Reshaping a minibinder against a staphylococcal aminotransferase

The surface the binder covered was a patchwork of strands, loops and helices on a DegT/DnrJ/EryC1/StrS family aminotransferase from Staphylococcus. The binder, 70 residues long, brought three strands and a helix. All structures and binding effects here were computed estimates that would need experimental confirmation.

Target sequence: MQQNRMDDLRASLGISQFKNMKRNKIHRKNLVNKYRELLLGYKEITIPFLTNNTDSSNYIFVIFVKNPILKEKMITDLRNEKIQTSFHYTPLHKFSYYKSKNLLPIVEEVSKGLVTLPLHNRLSINDVKRVCTIISKSIQEWREQ

Starting binder: SDDSDFDNVEIQQMRLKLSSGKEVIVVVVISLVLGEIVMVMIFSEGEVTPEEAKEVAEKAIAKIKEEEAQ

Predicted starting complex, target first:
Amino acid sequence: MQQNRMDDLRASLGISQFKNMKRNKIHRKNLVNKYRELLLGYKEITIPFLTNNTDSSNYIFVIFVKNPILKEKMITDLRNEKIQTSFHYTPLHKFSYYKSKNLLPIVEEVSKGLVTLPLHNRLSINDVKRVCTIISKSIQEWREQ
Amino acid sequence: SDDSDFDNVEIQQMRLKLSSGKEVIVVVVISLVLGEIVMVMIFSEGEVTPEEAKEVAEKAIAKIKEEEAQ
């Protein structure tokens, strides 16, 4: 996969022209808070915890789904509702401080469970609610099996 | 000088309990680099400051750019 780091690195710095960045940051912060509100408490998933966050634009909201069957069901249920859950990019790996060569199994397990949820300027609070309703239903259906 | 200016990064941290029973902090640094979303995963025993996460992610991205230049 890594030999396919495509890319033509041609995209310029045109993105620095985001004239509404402050309002967009507040909106994205509200979206993140809504994701956290609606997804907190499901033992099947882990969501990011609150930290001193960055000021940057958020592009995705990452969650972890421990059970791979549930993850695949969740991705399928979201896709059936036309919700994109993956960007086509390769996560970069970092081993713990160059002192451990046992990192690969951890990276593999974590990578299998990651799901990226949409978090972009044009998303509404209602869109986040819709995403989370589908996730909740996926979890409930999986629990009943 | 293009790698040192990642002012628009997002940092998300999760504490995970792996199937082995081991707990780790997974830090996901998300940035837009040349029109593409780049995601760097950092594995740590404790929380990572935003400054530490950015530094590690910048180094990782620089290594990938060096590999692409070959």

Each mutant carried replacements in the binder and was compared with its parent, the best design up to that point.

1. The binder was modified through Gln13Val/Met14Tyr/Phe43Val, and its predicted affinity fell. In the first strand, Val13 kept the backbone pairing with target Phe49 but no longer lay against it, while Tyr14 reached target Ile47. In the third strand, Phe43 had covered target Leu103, Ile106, Val107 and Val110; the smaller valine kept only Val107 of these. The binder shifted, and Gln12 lost its hydrogen bond to target Val62.

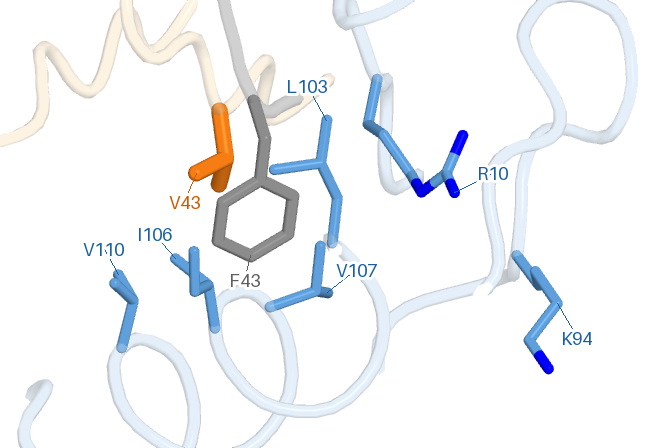
Phe43Val near target Leu103, Ile106, Val107 and Val110, with the old side chain gray, the new one orange and target residues blue. Throughout, dashed lines are the polar contacts of just the one model drawn; the description keeps to bonds found in a majority of the models.

2. Versus the parent, Asp7Thr/Glu10Tyr/Glu68Tyr was probably the weaker binder. Positions 7 and 68 made no lasting contact before or after. Glu10, in the first strand, had hydrogen-bonded through its backbone to target Ser56 and rested against Asn58. Tyrosine only grazed that polar loop, perhaps too bulky to settle there.

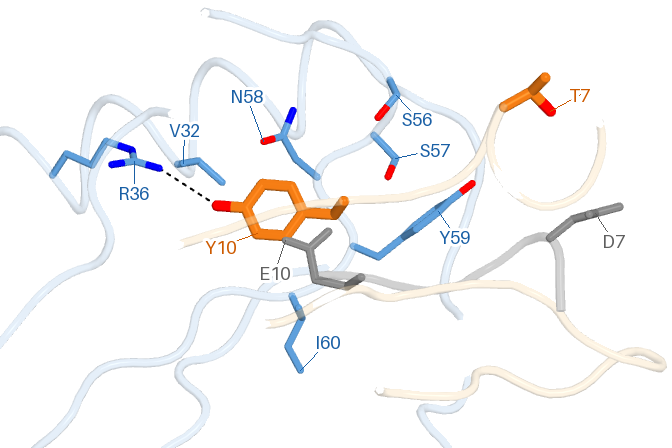
Glu10Tyr and Asp7Thr with target Ser56, Ser57, Asn58 and Tyr59.

3. The mutant bearing Met14Ile/Ile64Leu was predicted to engage the target less tightly than the parent. Ile14 kept methionine's contacts with target Pro48 and Val62 and added Thr46, while Leu64, on the helix, reached target Leu92. The binder moved and Val9 lost a backbone hydrogen bond to target Thr54, but the contacts offered no clear explanation.

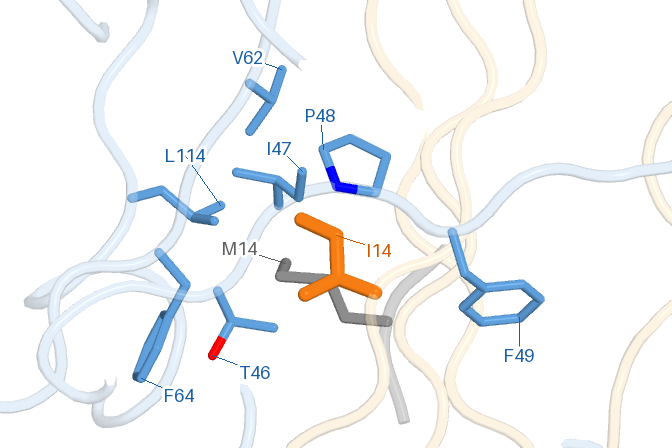
Met14Ile with target Thr46, Pro48 and Val62.

4. Modeling suggested that, upon Arg15Ile/Leu32Trp/Glu47Ile, the binder lost much of its affinity. In the parent, second-strand Leu32 had leaned on target Tyr59, loop residue Glu47 had met target Phe49, and Arg15 had brushed the same phenylalanine. The mutant could not be placed reliably, so the damage could not be traced to one replacement.

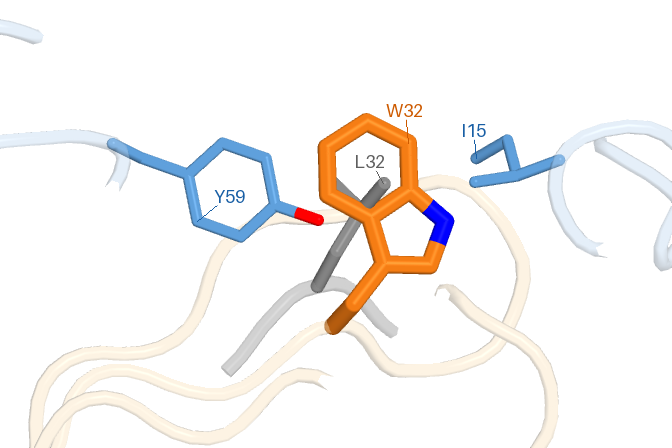
Leu32Trp, laid onto the parent's pose, with target Ile15 and Tyr59.

5. Gln12Arg/Leu32Glu/Leu34Met: probably a far worse binder. Again no dependable arrangement emerged. First-strand Gln12 had hydrogen-bonded to the backbone of target Ile60 and Val62, a job the longer, charged arginine might not reproduce. Leu32 had touched target Tyr59 and could also have mattered; loop residue Leu34 had held no lasting contact.

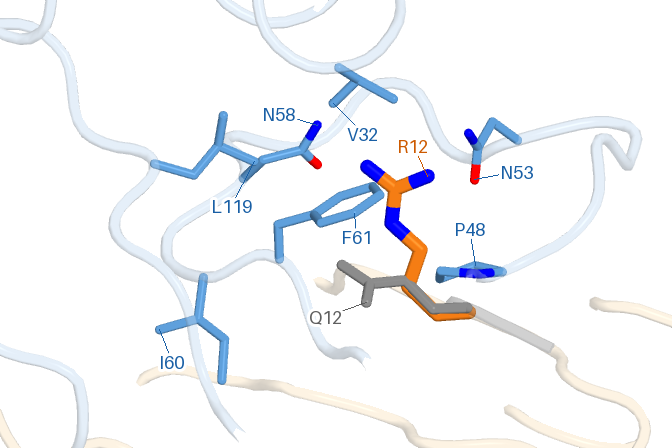
Gln12Arg, laid onto the parent's pose, with target Pro48, Ile60 and Phe61.

6. With Glu10Asp/Leu32Arg/Met41Leu, the binder's predicted affinity rose. As the binder repositioned, Asp10 left the target's Ser56 and Asn58 for a salt bridge with its Arg28. Third-strand position 41 traded target Pro91 for Leu114, a good hydrophobic match for leucine. Arg32 gave up target Tyr59 and only skimmed Asn58. The salt bridge was an attractive explanation, though never isolated. This mutant became the parent.

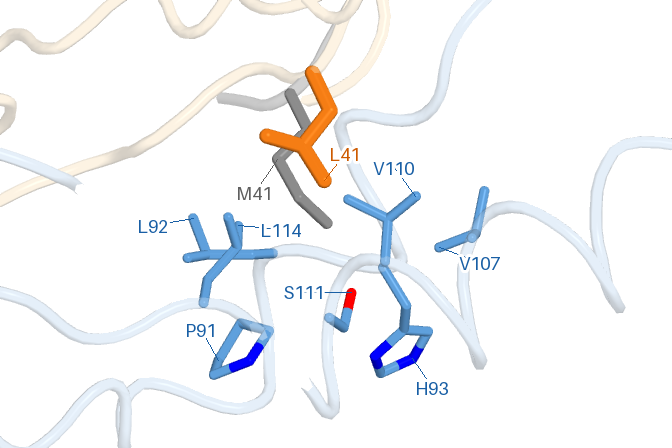
Met41Leu with target Pro91, Val107 and Leu114.

7. Against its new parent, Met14Phe/Phe43Pro/Ala60Ser was probably an equally good binder. Phe14 spread beyond target Pro48 and Val62 to Thr46, Ile47 and Ile63. Pro43 kept target Ile106 and Val107 and exchanged Val110 for Leu103, while helical Ser60 stayed clear. Gains and losses may have cancelled, and the parent was kept.

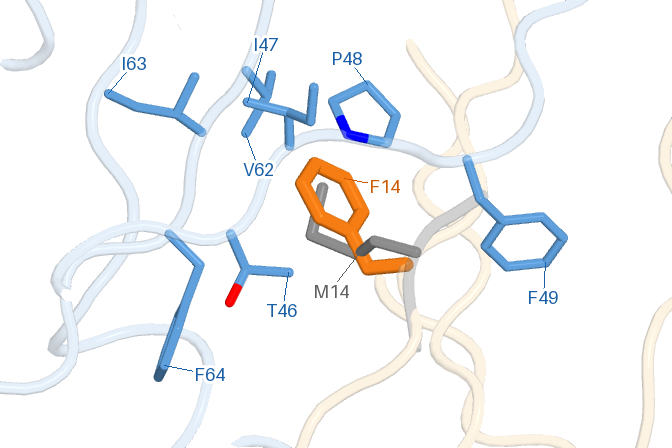
Met14Phe with target Thr46, Ile47, Pro48, Val62 and Ile63.

8. The binder bearing Gln13Ile/Ser19Lys/Ile37Val was expected to hold the target less tightly than the parent. Gln13 had paired with and lain against target Phe49 and Leu50; isoleucine kept only the backbone pairing with Phe49. Loop residue Lys19 lost serine's side-chain hydrogen bond to target Glu109, and no salt bridge replaced it. Val37 gained target Tyr59, but Gln12 lost its bonds to target Ile60 and Val62, suggesting a loosened first strand.

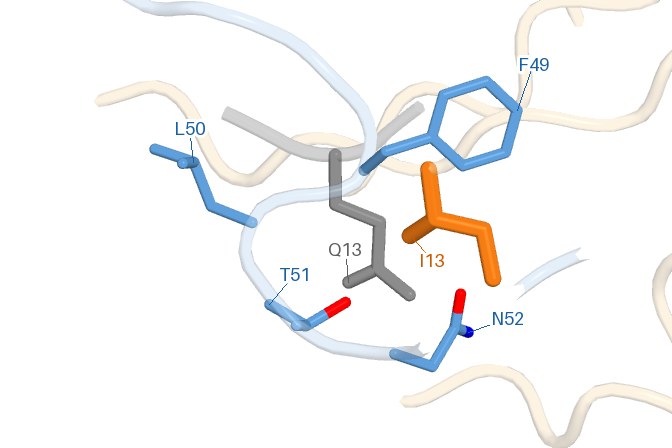
Gln13Ile with target Phe49, Leu50, Thr51 and Asn52.

9. Upon Gln13Glu/Ile25Val/Ile42Asn, the modeled affinity dropped sharply. Glu13 also retained only the pairing with target Phe49, and the shorter Val25, in the second strand, no longer reached that ring. Asn42 added only glancing contact. Binder Glu47 left target Phe49 too, and Gln12 again lost its hydrogen bonds. Uncovering the aromatic ring plausibly contributed.

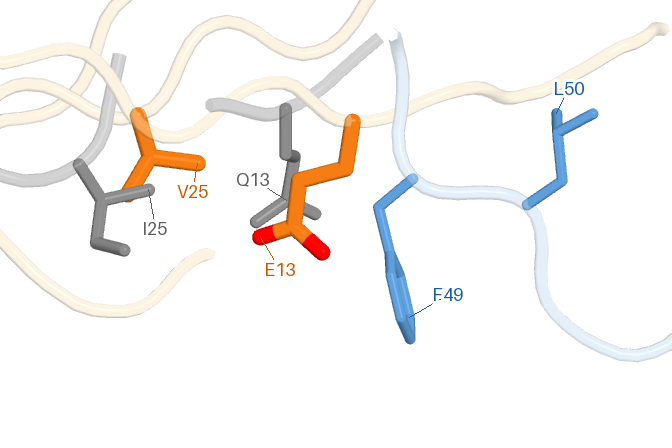
Gln13Glu and Ile25Val with target Phe49 and Leu50.

10. Leu34Ala/Val40Ile: probably a worse binder. Neither position had held the target steadily in the parent, and third-strand Ile40 merely brushed target Tyr89. The effect seemed indirect: the binder shifted, Ile11 paired with target Thr51, and Gln12 let go of target Ile60 and Val62.

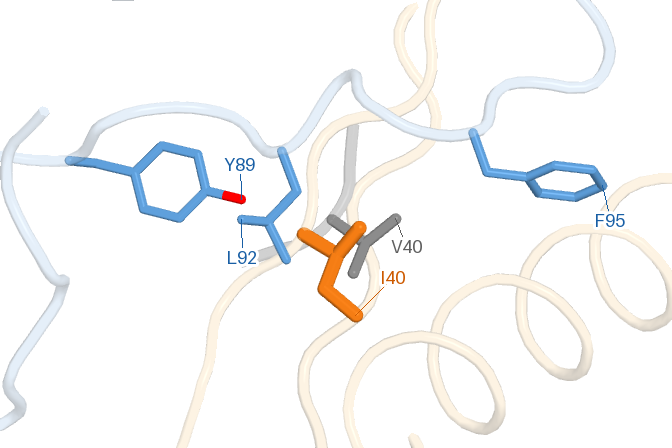
Val40Ile with target Tyr89, Leu92 and Phe95.

11. The binder was altered through Leu16Lys/Leu41Val/Phe43Trp, and its predicted affinity fell steeply. No trustworthy complex was obtained. First-strand Leu16 had nestled among target Thr46, Phe64 and Val110, where a lysine charge would likely be costly to bury. Shortening Leu41 beside target Leu114, or enlarging Phe43 beside target Ile106 and Val107, could have added to the loss.

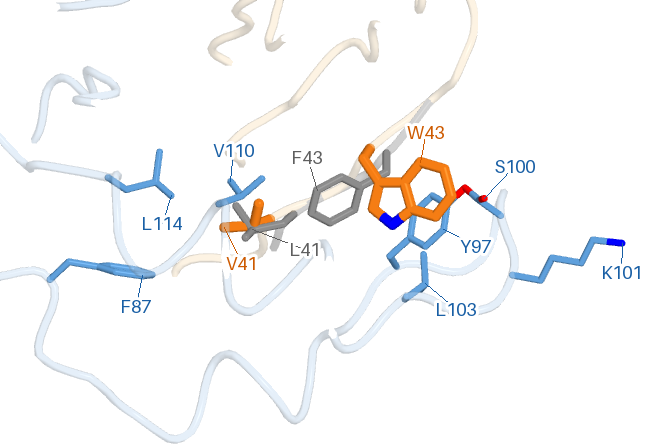
Phe43Trp and Leu41Val, laid onto the parent's pose, with target Leu103, Val110 and Leu114.

12. Compared with the parent, Met14Phe/Leu41Val/Glu55Trp/Val56Tyr was probably the weaker binder. Phe14 again spread widely, now reaching target Phe64. However, the shorter Val41 kept only a faint touch on target Leu114, and the new aromatics on the helix found no steady partner. Either could have outweighed the broader contact at position 14.

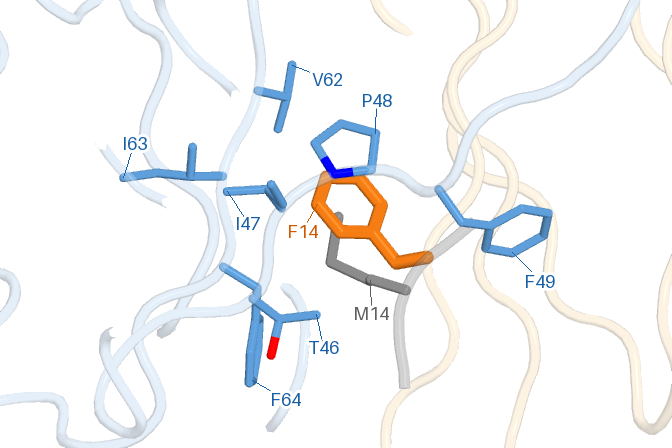
Met14Phe with target Pro48, Val62, Ile63 and Phe64.

13. The Met39Ile/Val48Phe mutant was predicted to bind less tightly than the parent. Third-strand position 39 moved from target Ile60 to Pro91, perhaps because isoleucine branches close to the backbone and reaches less far. Loop residue Phe48 lost valine's light touch on target Leu50. Binder Gln13 also slipped off target Leu50, and Ile25 off target Phe49.

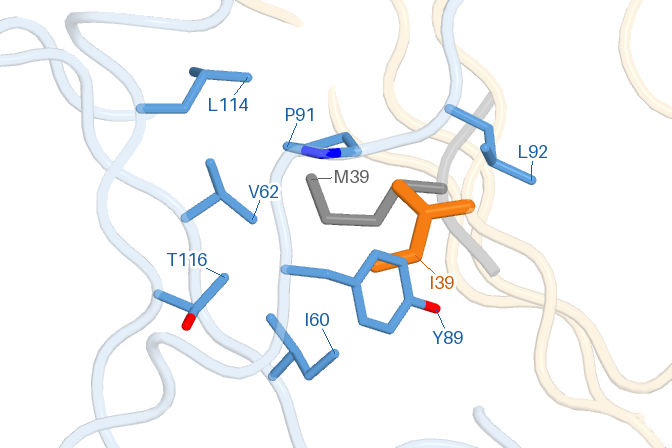
Met39Ile with target Ile60, Tyr89 and Pro91.

14. Modeling suggested that, upon Val9Ala/Met14Phe/Ser31Val/Met39Leu, the binder gained affinity. Leu39 kept target Ile60 and added Phe87 and Tyr89, while Phe14 made its familiar broad contact. Loop residue Ala9 and nearby Ile11 formed backbone hydrogen bonds to target Asn52; Val31 touched nothing steadily. Since Phe14 had already appeared in a neutral and a weaker mutant, its companions likely mattered. All four replacements were carried forward.

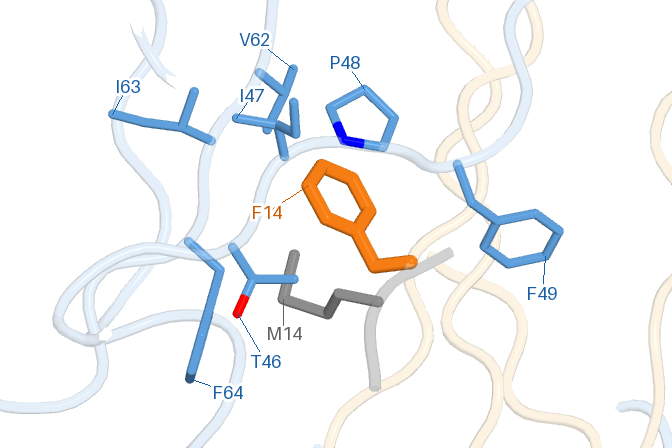
Met14Phe with target Thr46, Ile47, Pro48, Val62 and Ile63.

15. Asp10Glu/Arg32Leu/Ile37Pro/Leu39Met: probably a much worse binder. Glu10 exchanged the salt bridge with target Arg28 for contact with Asn58, and Leu32 returned to target Tyr59. Met39 kept only target Tyr89. Pro37 lost target Asn58 and Phe87 and, lacking a backbone NH, may have disturbed the third strand. The hydrogen bonds to target Asn52 disappeared as well.

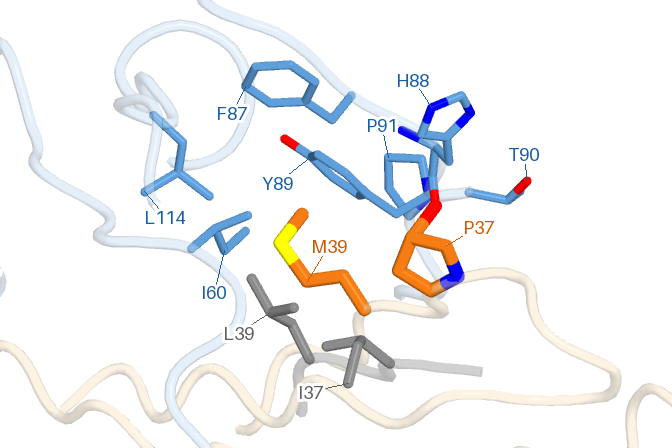
Leu39Met and Ile37Pro with target Ile60, Phe87 and Tyr89.

16. Through Phe43Pro/Lys63Glu, the binder's computed affinity rose. Pro43 held target Leu103, Ile106 and Val107 while releasing Val110. On the helix, Lys63 had simply rested against target Phe95; glutamate kept that contact and hydrogen-bonded to both backbone and side chain of target Ser96. Pro43 had earlier been part of a neutral mutant, making Glu63 the likelier contributor, though neither was tested alone. This became the parent.

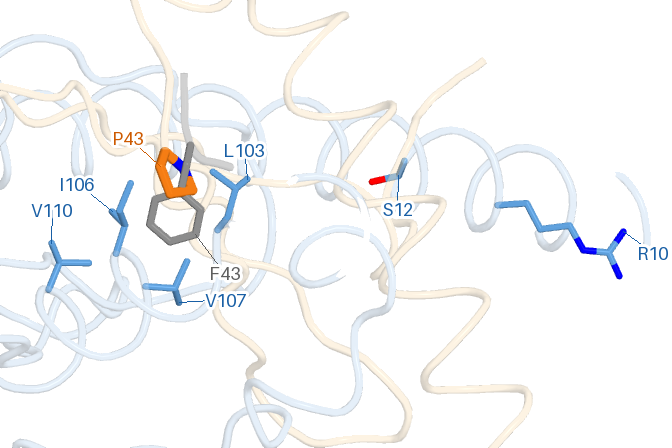
Phe43Pro with target Leu103, Ile106, Val107 and Val110.

17. Relative to this parent, Val40Ile/Val56Ala was probably the weaker binder. Helical Val56 had sat against target Phe95 and Tyr97, and alanine reached neither. Ile40, like the valine before it, only skimmed the surface. Lost hydrophobic contact was a plausible cause, although Ile40 had also figured in an earlier weaker mutant.

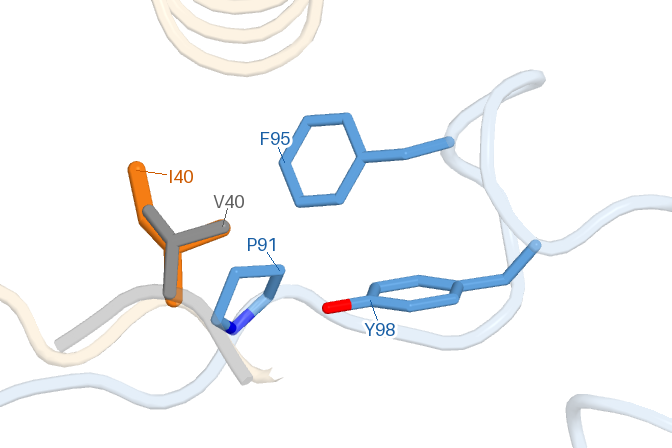
Val40Ile with target Pro91, Phe95 and Tyr98.

18. The binder bearing Glu23Pro/Lys59Pro was predicted to engage the target about as tightly as the parent. Second-strand position 23 stayed away from the interface, and helical position 59 gave up only a faint touch on target Phe95. Binder Val56 also lost that ring, with no evident cost. The parent was retained.

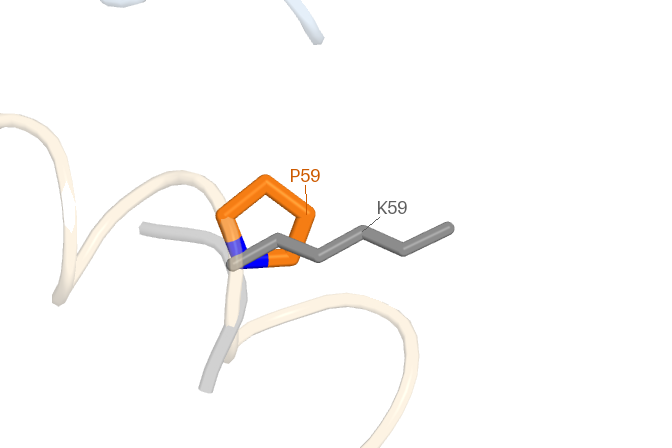
Lys59Pro, with no target residue close enough to draw.

19. Modeling suggested that, upon Glu36Arg/Glu45Lys, the binder roughly retained its affinity. Neither glutamate had held the target. Third-strand Arg36 just grazed target His88, and loop residue Lys45 stayed free, which may explain why reversing their charges mattered little, even as Ile30 lost a backbone hydrogen bond to target Asn58. The parent stayed.

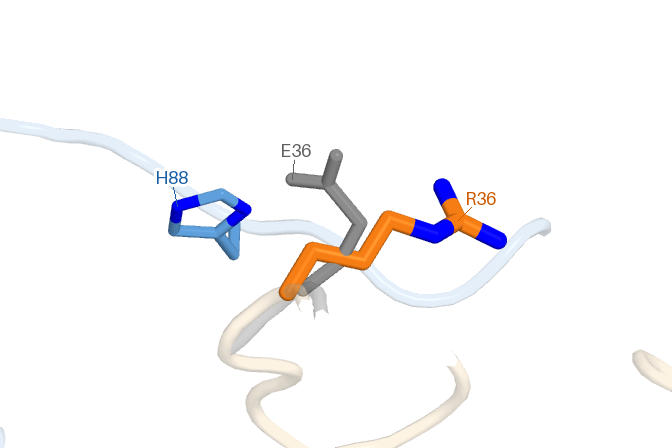
Glu36Arg with target His88.

The best design was mutant 16, with a confidently modeled interface and predicted binding far better than at the start. It carried Val9Ala/Glu10Asp/Met14Phe/Ser31Val/Leu32Arg/Met39Leu/Met41Leu/Phe43Pro/Lys63Glu.

Final binder: SDDSDFDNADIQQFRLKLSSGKEVIVVVVIVRVLGEIVLVLIPSEGEVTPEEAKEVAEKAIAEIKEEEAQ

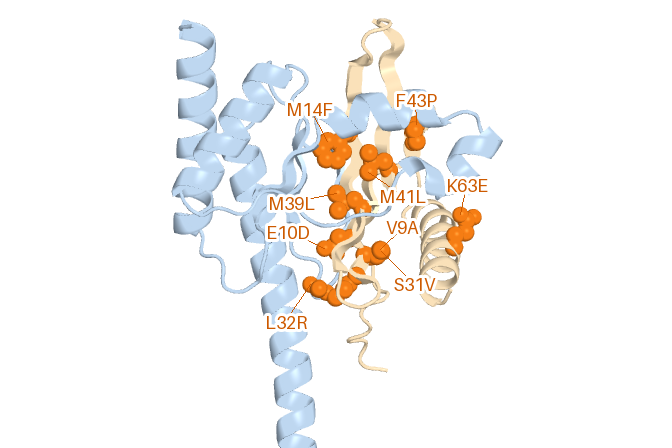
The final complex, with the target pale blue, the binder pale orange and side chains that differ from the start as orange spheres.

What did this target want? With the caution that replacements always came in groups, the predictions favored a first strand anchored by polar residues: Asp10 facing target Arg28, Gln12 bonding to the backbone of target Ile60 and Val62, and Gln13 paired along target Phe49 and Leu50. Just beyond that strand, Ser19 bonded to target Glu109.

They also favored well-fitted hydrophobic side chains: Phe14 over target Pro48 and Val62, Leu16 against target Phe64 and Val110, Ile25 on target Phe49, Leu39 on target Ile60, Leu41 on target Leu114, and a compact Pro43 by target Leu103, Ile106 and Val107. On the helix, they favored Val56 against target Phe95 and Tyr97, and Glu63 accepting hydrogen bonds from target Ser96.

The changes to avoid, by the same predictions, were replacing Gln12 or Gln13, putting a charge at position 16, shortening positions 25, 41 or 56, placing proline at 37, and adding large aromatics at 10 or 32.